# Minibinder edits against a Dechloromonas hemerythrin-like domain

The target is the hemerythrin-like domain-containing protein from Dechloromonas.

Target sequence: MFGQGGFGMHKNYDAVVWDPAMSVGQPRLDYDHKLFIGFFNEMMAHADADVHSEFISGFLDKFMRYVGAHFVEEERYMTDIAYPGAEEHRRLHNETVEQLTHIFELTILGEQRAVSMLVDFIVQGYEHHLLVEDRKLAEFVRLRSQPIRYA

Starting binder sequence: MAKFTEEDFEELIDDYEKRYKRIYKEFKKNGGDVKKIEKKLEKLREAYEKILNAFYASKGSLDEDTRERIFFKLFLFSLILKRLEKEVEEEDDN

Computed backbone of the complex, before any changes:
């Protein structure tokens, strides 16, 4: 049966499993990436959830707390090492918080599209923030720091 | 007293969300009585402040996970309230 909103715009995502090749050489970032992978897999397994479901409210509560904690710690770290990309990275964090806040608002309003927007947000966060931006930070640390760490 | 339980906060949060939703829907449907919407938003902000004050008075009696969850929800409420206040203010300038 084909219905409106039933034709998904989302790719079919297999569960992501942590692979050592995903490491950015920074243990704290690798740990946060492992946590994010858990959120990614959980959300993909429930991509058709009802916006009013206990799953969506519980997931969003946990995920938003995770995102906030990750950004706070990362920004603190960038300050500690005088990362030259810190301002641009912080700007991307602010944009991300605005997007997630809007999704949260839509869930309060009962808008089912919040669920597909959350799916898209998490996929985009995986592909761009974790795989691109945090890798840039880790590479700066590796090139600037003492060469006692393995990639 | 000002010492609230986790269930008390769940009820306060639920009531707040319902008030937010009603104000938002009224604004989108009627737009033209912006002054009335502004008054409702002022009262919603007062309700937010009361919940926040109750949280700080009660946080010593809440476990850590509960404190973090409630605090973060209140933070999000402040953000979406500010967004709506800005939208209403921009419409009033129209």
């Amino acid at each position: 049966m084909f219905g409106q909103g039933g034709f998904g715009m989302h790719k079919n995502y297999d569960a992501v499993v942590w692979d050592p090749a995903m490491s950015v050489g920074q243990p704290r970032l690798d740990y946060d990436h492992k946590l994010f992978i858990g959120f990614f897999n959980e959300m993909m397994a429930h991509a058709d959830a009802d916006v009013h479901s206990e799953f969506i409210s519980g997931f969003l509560d946990k995920f938003m707390r995770y995102v906030g904690a990750h950004f706070v710690e990362e920004e603190r770290y960038m300050t500690d090492i005088a990362y030259p990309g810190a301002e641009e990275h912080r700007r991307l964090h602010n944009e991300t918080v605005e997007q997630l806040t809007h999704i949260f608002e839509l869930t309060i309003l009962g808008e089912q599209r919040a669920v597909s927007m959350l799916v898209d947000f998490i996929v985009q966060g995986y592909e761009h923030h974790l795989l691109v931006e945090d890798r840039k930070l880790a590479e700066f640390v590796r090139l600037r720091s003492q060469p006692i760490r393995y990639a | 007293m000002a010492k609230f339980t986790e269930e008390d906060f769940e009820e306060l949060i639920d009531d707040y969300e319902k008030r937010y939703k009603r104000i938002y829907k009224e604004f989108k449907k009627n737009g033209g009585d912006v002054k009335k919407i502004e008054k409702k938003l002022e009262k919603l902000r007062e309700a937010y402040e009361k919940i926040l004050n109750a949280f700080y008075a009660s946080k010593g009696s809440l476990d850590e996970d509960t404190r973090e969850r409630i605090f973060f929800k209140l933070f999000l409420f402040s953000l979406i309230l500010k967004r709506l206040e800005k939208e209403v203010e921009e419409e009033d300038d129209n």

Every structure, contact and binding effect described here was computed; none was measured in the laboratory.

## Trial 1: Y20R + F72T

This trial changed two binder residues. Y20, on helix 1, hydrogen-bonded to target E105 and packed against E105 and L109. F72, on helix 3, lay against target M64 and R65. Applied to the working design, Y20R + F72T was predicted to disfavor binding strongly, so neither edit was kept. The model found no reliable placement for the variant, leaving no new contacts to read. Both edits removed an aromatic ring, and the lost packing surface probably contributed, but the pair cannot be separated.

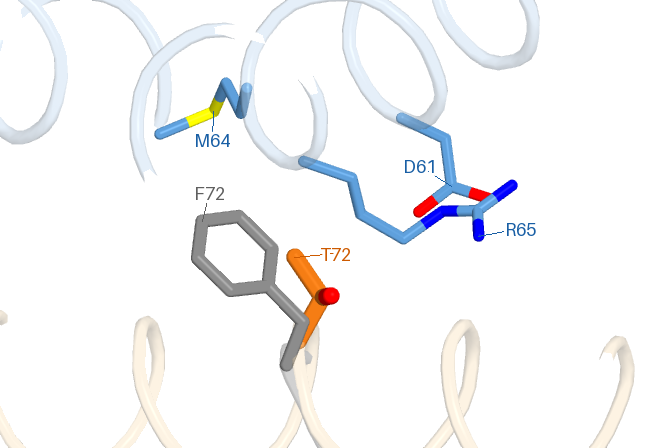
Close-up of F72T laid onto the earlier design's pose, with the old side chain in gray, the new one in orange and target residues D61, M64 and R65 in blue. Only one of the repeated predictions is pictured each time, with dashes for its possible hydrogen bonds; the text goes by what most predictions agree on, which may be fewer bonds.

## Trial 2: Y20F + R83E

Y20 was edited again, this time keeping the ring and dropping only its hydroxyl. Alongside it, R83 on helix 3 became an acid; the arginine had hydrogen-bonded to target H102, packed on it and formed a salt bridge with target E105. In comparison to the working design, the binder carrying Y20F + R83E showed a large predicted loss of affinity for the target, and the working design stayed as it was. Again no dependable pose emerged. A likely factor is charge: glutamate at 83 would replace an attraction to E105 with a repulsion. How much Y20F added is unknown.

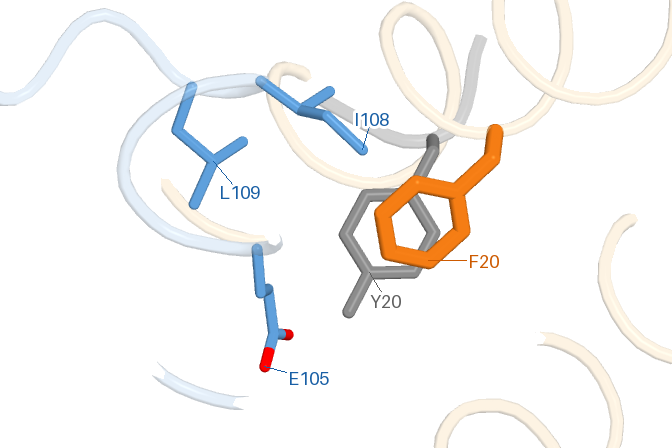
Close-up of Y20F, with target residues E105, I108 and L109.

## Trial 3: L79R

L79, on helix 3, packed on target T101. The edit swapped this greasy side chain for a long, positively charged one. In this model, L79R appeared to leave the binder better at binding the target, and it became part of the working design. R79 now packed on target V97. Nearby, binder F75 also reached V97 and binder L76 reached T101, while R83 lost its hydrogen bond to H102. The extra packing around V97 and T101 may explain the gain; the new charge itself had no salt bridge in this pose.

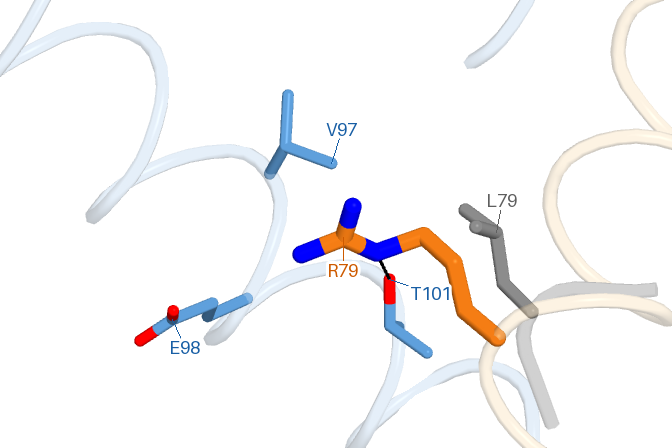
Close-up of L79R, with target residues V97, E98 and T101.

## Trial 4: R69Y

R69 sits on helix 3 and made only slight contact with target R65, a residue of the same charge. The edit put a neutral aromatic there. Applied to the working design, R69Y was predicted to disfavor binding, and it was dropped. Y69 packed on target D61 instead. One plausible reason is that a bulky ring is a poor partner for a charged aspartate, so this contact gave little in return for the space it took.

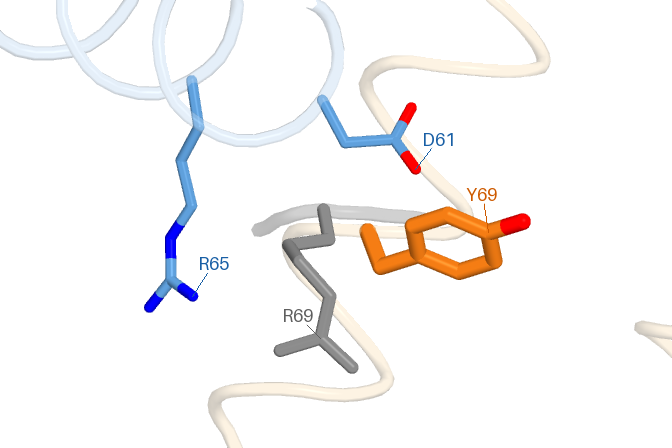
Close-up of R69Y, with target residues D61 and R65.

## Trial 5: K21Y + L76W

Two binder positions were enlarged together. K21, on helix 1, packed on target L109; L76, on helix 3, packed on target M64, T101 and F104. In comparison to the working design, the binder carrying K21Y + L76W showed a predicted loss of affinity for the target, and the working design was unchanged. Y21 reached both I108 and L109. W76 touched M64, V97, L100, T101 and F104 and hydrogen-bonded to the backbone of M64, while binder F72 lost its packing on M64. On balance contacts increased, so they do not explain the result, and neither edit can be singled out.

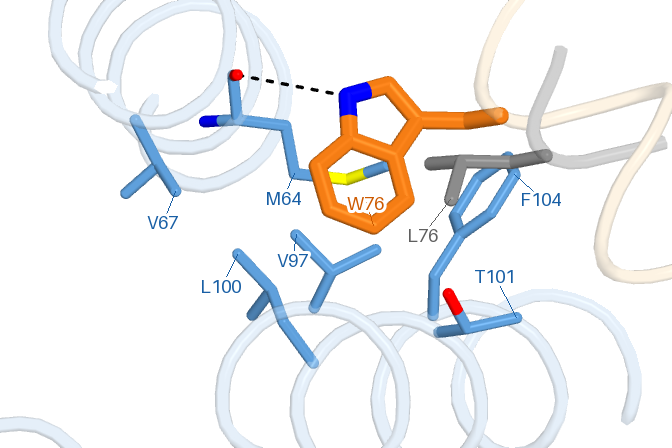
Close-up of L76W, with target residues M64, V67, V97, L100, T101 and F104.

## Trial 6: Y20R + F77Y

Y20R returned with a different partner. Y20 still had its hydrogen bond to target E105 and its packing on E105 and L109; F77, on helix 3, packed on target F104. In this model, Y20R + F77Y appeared to leave the binder far worse at binding the target, and both edits were discarded. As in the first trial, the complex had no trustworthy pose. Y20R was common to both failures, which casts suspicion on losing the aromatic ring at position 20, although the edit was never tried alone.

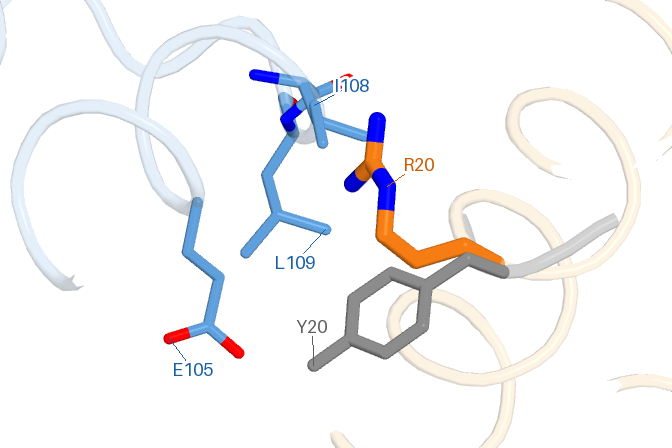
Close-up of Y20R laid onto the earlier design's pose, with target residues E105, I108 and L109.

## Trial 7: R69S

Position 69 was revisited with a small polar residue. In the working design it was still the arginine that only grazed target R65. Applied to the working design, R69S was predicted to favor binding, and the edit was kept. S69 hydrogen-bonded to target D61, and binder F77 gained packing on target I108. In exchange, binder K73 lost its contact with F104 and R79 its contact with V97. Serine is compact and polar, which probably suits a spot beside an aspartate better than either arginine or tyrosine.

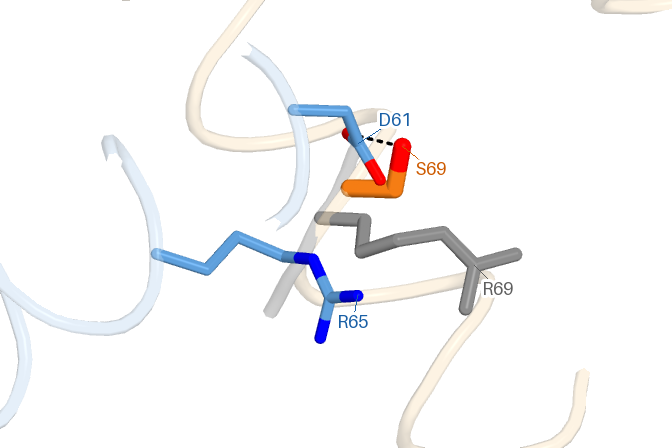
Close-up of R69S, with target residues D61 and R65.

## Trial 8: F77M + R83K

F77 now packed on target F104 and I108, and R83 held a salt bridge with target E105. The edits gave position 77 a flexible, non-aromatic side chain and exchanged one basic residue for another at 83. In comparison to the working design, the binder carrying F77M + R83K showed a predicted loss of affinity for the target, so the working design stood. K83 kept the salt bridge, but M77 made only marginal contact with F104. Binder K73 gained a salt bridge with D61, while S69 lost its hydrogen bond there. The thinner packing at 77 may have cost more than those changes returned, though the edits were not separated.

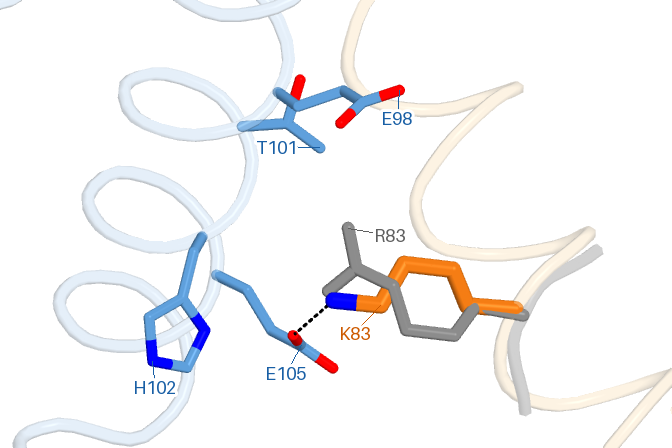
Close-up of R83K, with target residues E98, T101, H102 and E105.

## Trial 9: E17Y

E17, on helix 1, packed on target I108. The edit replaced this acid with a large aromatic. In this model, E17Y appeared to leave the binder far worse at binding the target, and it was not adopted. Y17 packed on F104 rather than I108. Elsewhere, binder Y20 lost its packing on L109, and binder D65 and E68 both lost their salt bridges with target R65. Losing those two charge pairs is a reasonable explanation for the size of the drop.

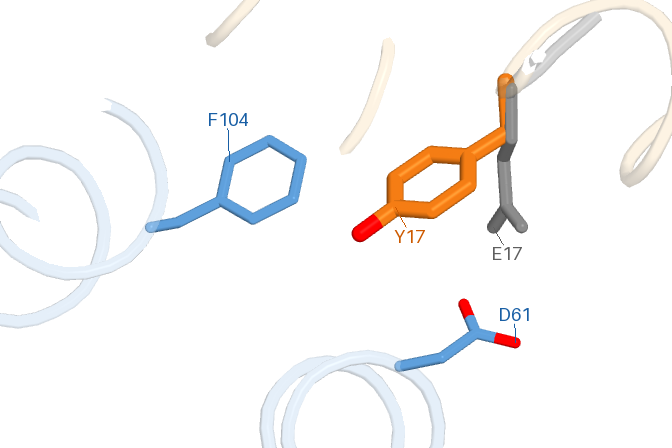
Close-up of E17Y, the old binder laid onto the new pose, with target residues D61 and F104.

## Trial 10: L76F + F77M

Two neighbors on helix 3 changed together. L76 packed on target M64, T101 and F104, and F77 on target F104 and I108. The pair moved the aromatic ring from position 77 to position 76. Applied to the working design, L76F + F77M was predicted to favor binding strongly, and both edits were kept. F76 packed on M64, V97, L100, T101 and F104, while M77 kept only F104. Binder F72 gained packing on A69, but S69 lost its hydrogen bond to D61. The broad hydrophobic contact of F76 is the likeliest source of the gain, though F77M came with it and cannot be ruled out.

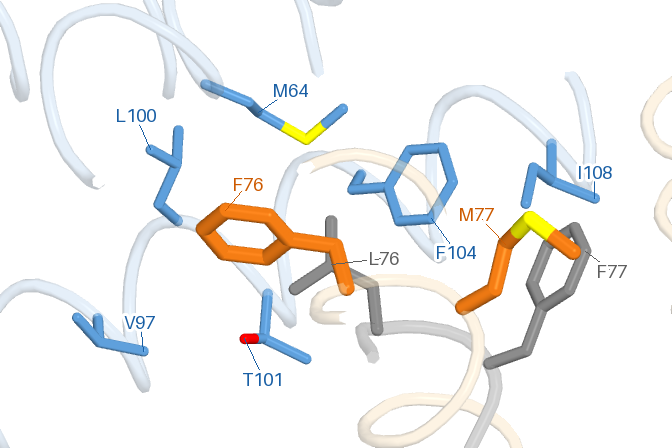
Close-up of L76F + F77M, with target residues M64, V97, L100, T101, F104 and I108.

## Trial 11: K73V

K73, on helix 3, formed a salt bridge with target D61 and packed on target M64 and F104. Valine is shorter and uncharged. In comparison to the working design, the binder carrying K73V showed a predicted loss of affinity for the target, and the lysine stayed. V73 made only faint contact with D61, M64 and F104, and binder F72 lost its packing on target V72. The missing charge opposite D61, together with the reduced reach, probably accounts for the loss.

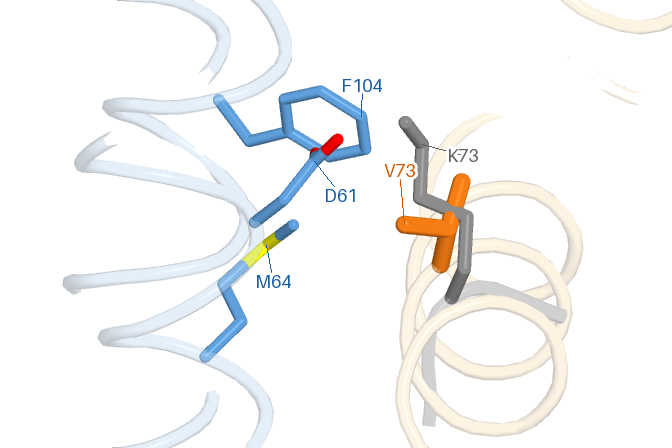
Close-up of K73V, with target residues D61, M64 and F104.

## Trial 12: M77R

M77 packed on target F104. The edit introduced a long, positively charged side chain. In this model, M77R appeared to leave the binder no better or worse at binding the target, so the methionine remained. R77 kept the packing on F104 and formed a salt bridge with D61, but binder K73 lost its own salt bridge with D61 and its packing on F104. One basic residue seems to have taken over the other's role, which would fit the absence of a net change.

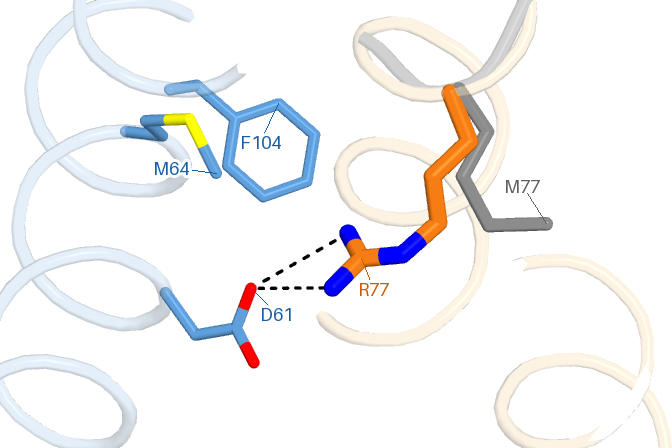
Close-up of M77R, with target residues D61, M64 and F104.

## Trial 13: K73R

This edit kept the positive charge at position 73 but made the side chain bulkier. K73 had its salt bridge with target D61 and packed on M64 and F104. Applied to the working design, K73R was predicted to disfavor binding, and it was rejected. R73 preserved the salt bridge and the contact with F104, but no longer packed on M64, and binder F72 again lost V72. Charge alone therefore seems insufficient here; the larger arginine may fit less neatly among the hydrophobic residues.

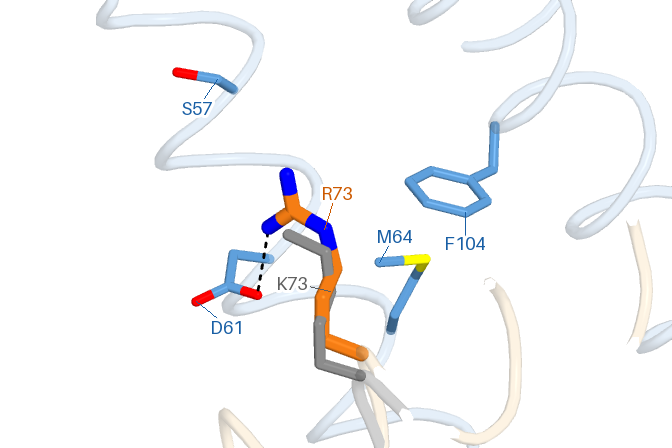
Close-up of K73R, with target residues S57, D61, M64 and F104.

## Trial 14: N30K + I80V

N30 lies in a binder loop and had no lasting contact with the target. I80, on helix 3, packed on target F104 and E105. In comparison to the working design, the binder carrying N30K + I80V showed no predicted change in affinity for the target, and neither edit was taken up. K30 also made no stable contact, V80 kept both of its partners, and binder Y20 regained packing on L109. Valine is only slightly smaller than isoleucine and equally greasy, which fits the flat result.

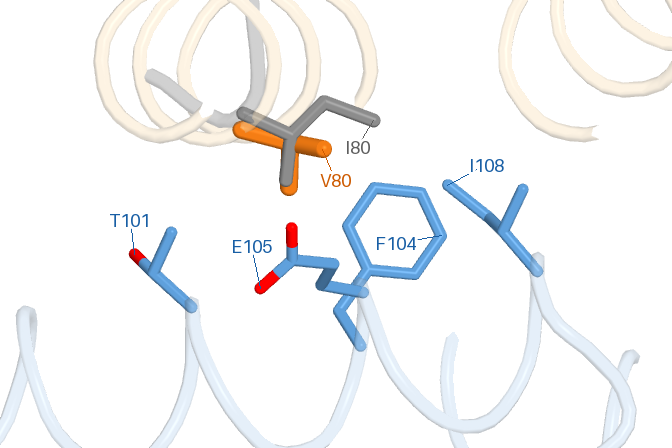
Close-up of I80V, with target residues T101, F104, E105 and I108.

## Trial 15: R83K

R83K was now tried by itself. R83 hydrogen-bonded to target H102, packed on it and formed a salt bridge with target E105. In this model, R83K appeared to leave the binder no better or worse at binding the target, and the arginine was retained. K83 kept the hydrogen bond and the salt bridge, moving its packing from H102 to E105. Binder R79 lost its salt bridge with E98, and F72 its packing on V72. The preserved positive charge beside E105 probably explains why so little changed.

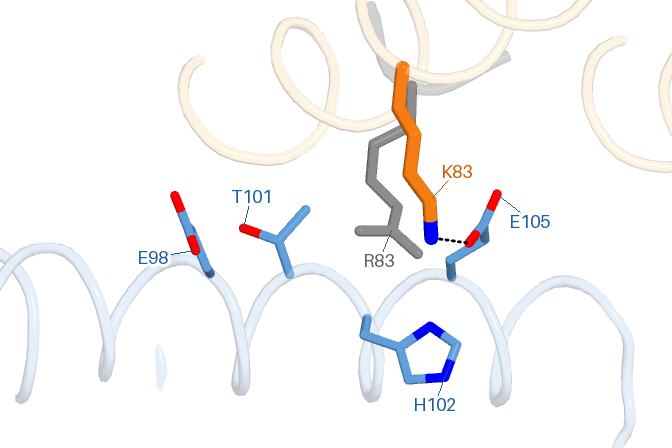
Close-up of R83K, with target residues E98, T101, H102 and E105.

## Trial 16: E17D + F72Y

E17 packed on target I108, and F72 on target R65, G68, A69 and V72. The edits shortened the acid and added a hydroxyl to the ring. Applied to the working design, E17D + F72Y was predicted to disfavor binding strongly, and the working design was left alone. The whole binder shifted. Y72 kept all four of its partners, but D17 ended up near target D61, binder Y20 lost its contacts with E105, and K21 lost L109. Like charges at D17 and D61 may have contributed, but the edits were not tested apart.

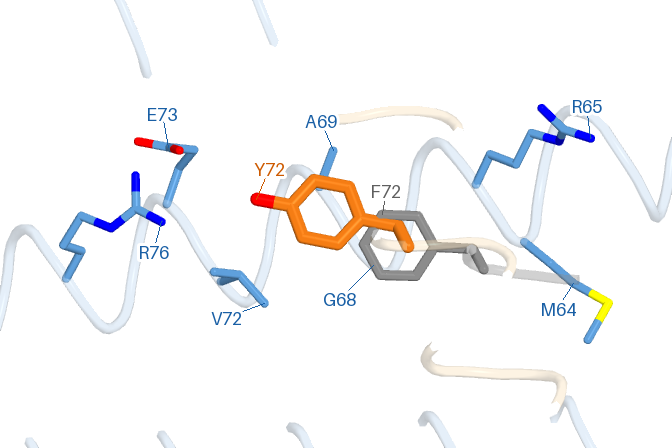
Close-up of F72Y, with target residues M64, R65, G68, A69, V72, E73 and R76.

## Trial 17: E17D + R79V

E17D came back with a new partner. E17 still packed on target I108, while R79 packed on target V97 and T101, hydrogen-bonded to T101 and formed a salt bridge with target E98. In comparison to the working design, the binder carrying E17D + R79V showed a large predicted loss of affinity for the target, and neither edit was kept. The binder shifted much as before, with D17 again near D61 and Y20 again losing E105. V79 barely met T101. The lost charge pair with E98 probably hurt too, but its share is unknown.

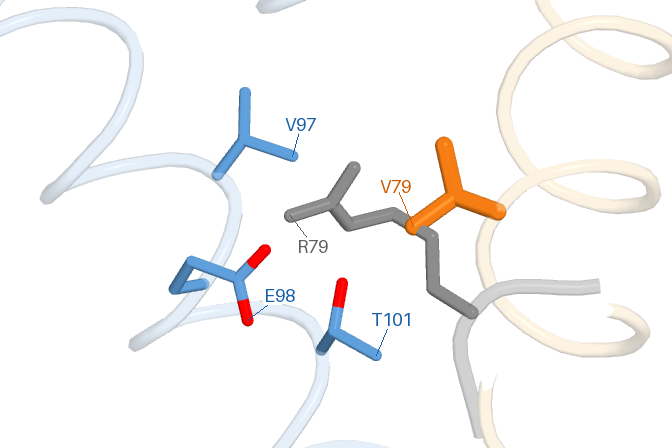
Close-up of R79V, with target residues V97, E98 and T101.

## The final design

The best design overall was the one reached in trial 10. It carries L79R + R69S + L76F + F77M and was predicted to bind far better than the starting binder.

Final binder sequence: MAKFTEEDFEELIDDYEKRYKRIYKEFKKNGGDVKKIEKKLEKLREAYEKILNAFYASKGSLDEDTRESIFFKLFFMSRILKRLEKEVEEEDDN

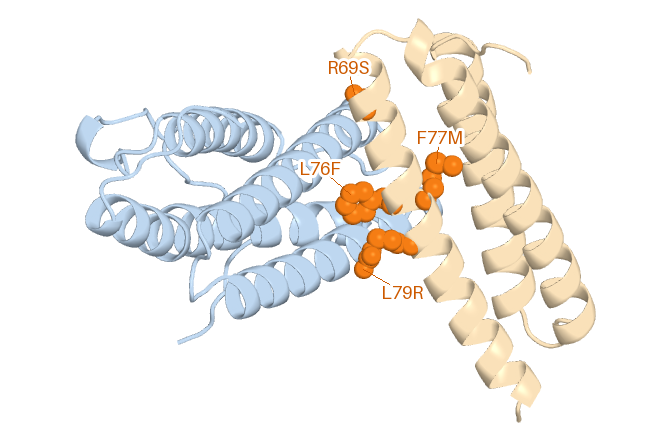
The whole final complex, target in pale blue and binder in pale orange, with the side chains that differ from the start as orange spheres.

## What this target wants from a binder

The predictions favor a helix 3 that sets greasy side chains between charged ones. At its center, position 76 favors phenylalanine, which packs on target M64, V97, L100, T101 and F104; tryptophan made similar contacts but came with a loss, in a paired trial. Position 77 tolerates methionine or arginine beside F76. F72 covers R65, G68, A69 and V72, and the variants that changed it did badly, always with a second edit. Position 80 appears to accept isoleucine or valine.

Charge has to match its surroundings. Lysine is favored at 73, where it meets D61 and still packs on M64 and F104; valine and arginine were both predicted to be worse. Position 83 favors a basic residue facing E105, with arginine and lysine about equal. Arginine suits position 79, near E98. Acids at 65 and 68 pair with R65, though neither was edited. Small, polar serine is the best residue tried at 69, near D61.

On helix 1, the predictions favor keeping Y20 and E17. Every trial that changed Y20 failed badly, though always alongside another edit. At position 17, tyrosine alone was strongly disfavored, and both pairs containing aspartate shifted the binder. The things to avoid are acids facing E105 or crowding D61, bulky aromatics at 17 and 69, and trading K73 for a side chain that loses either its charge or its fit.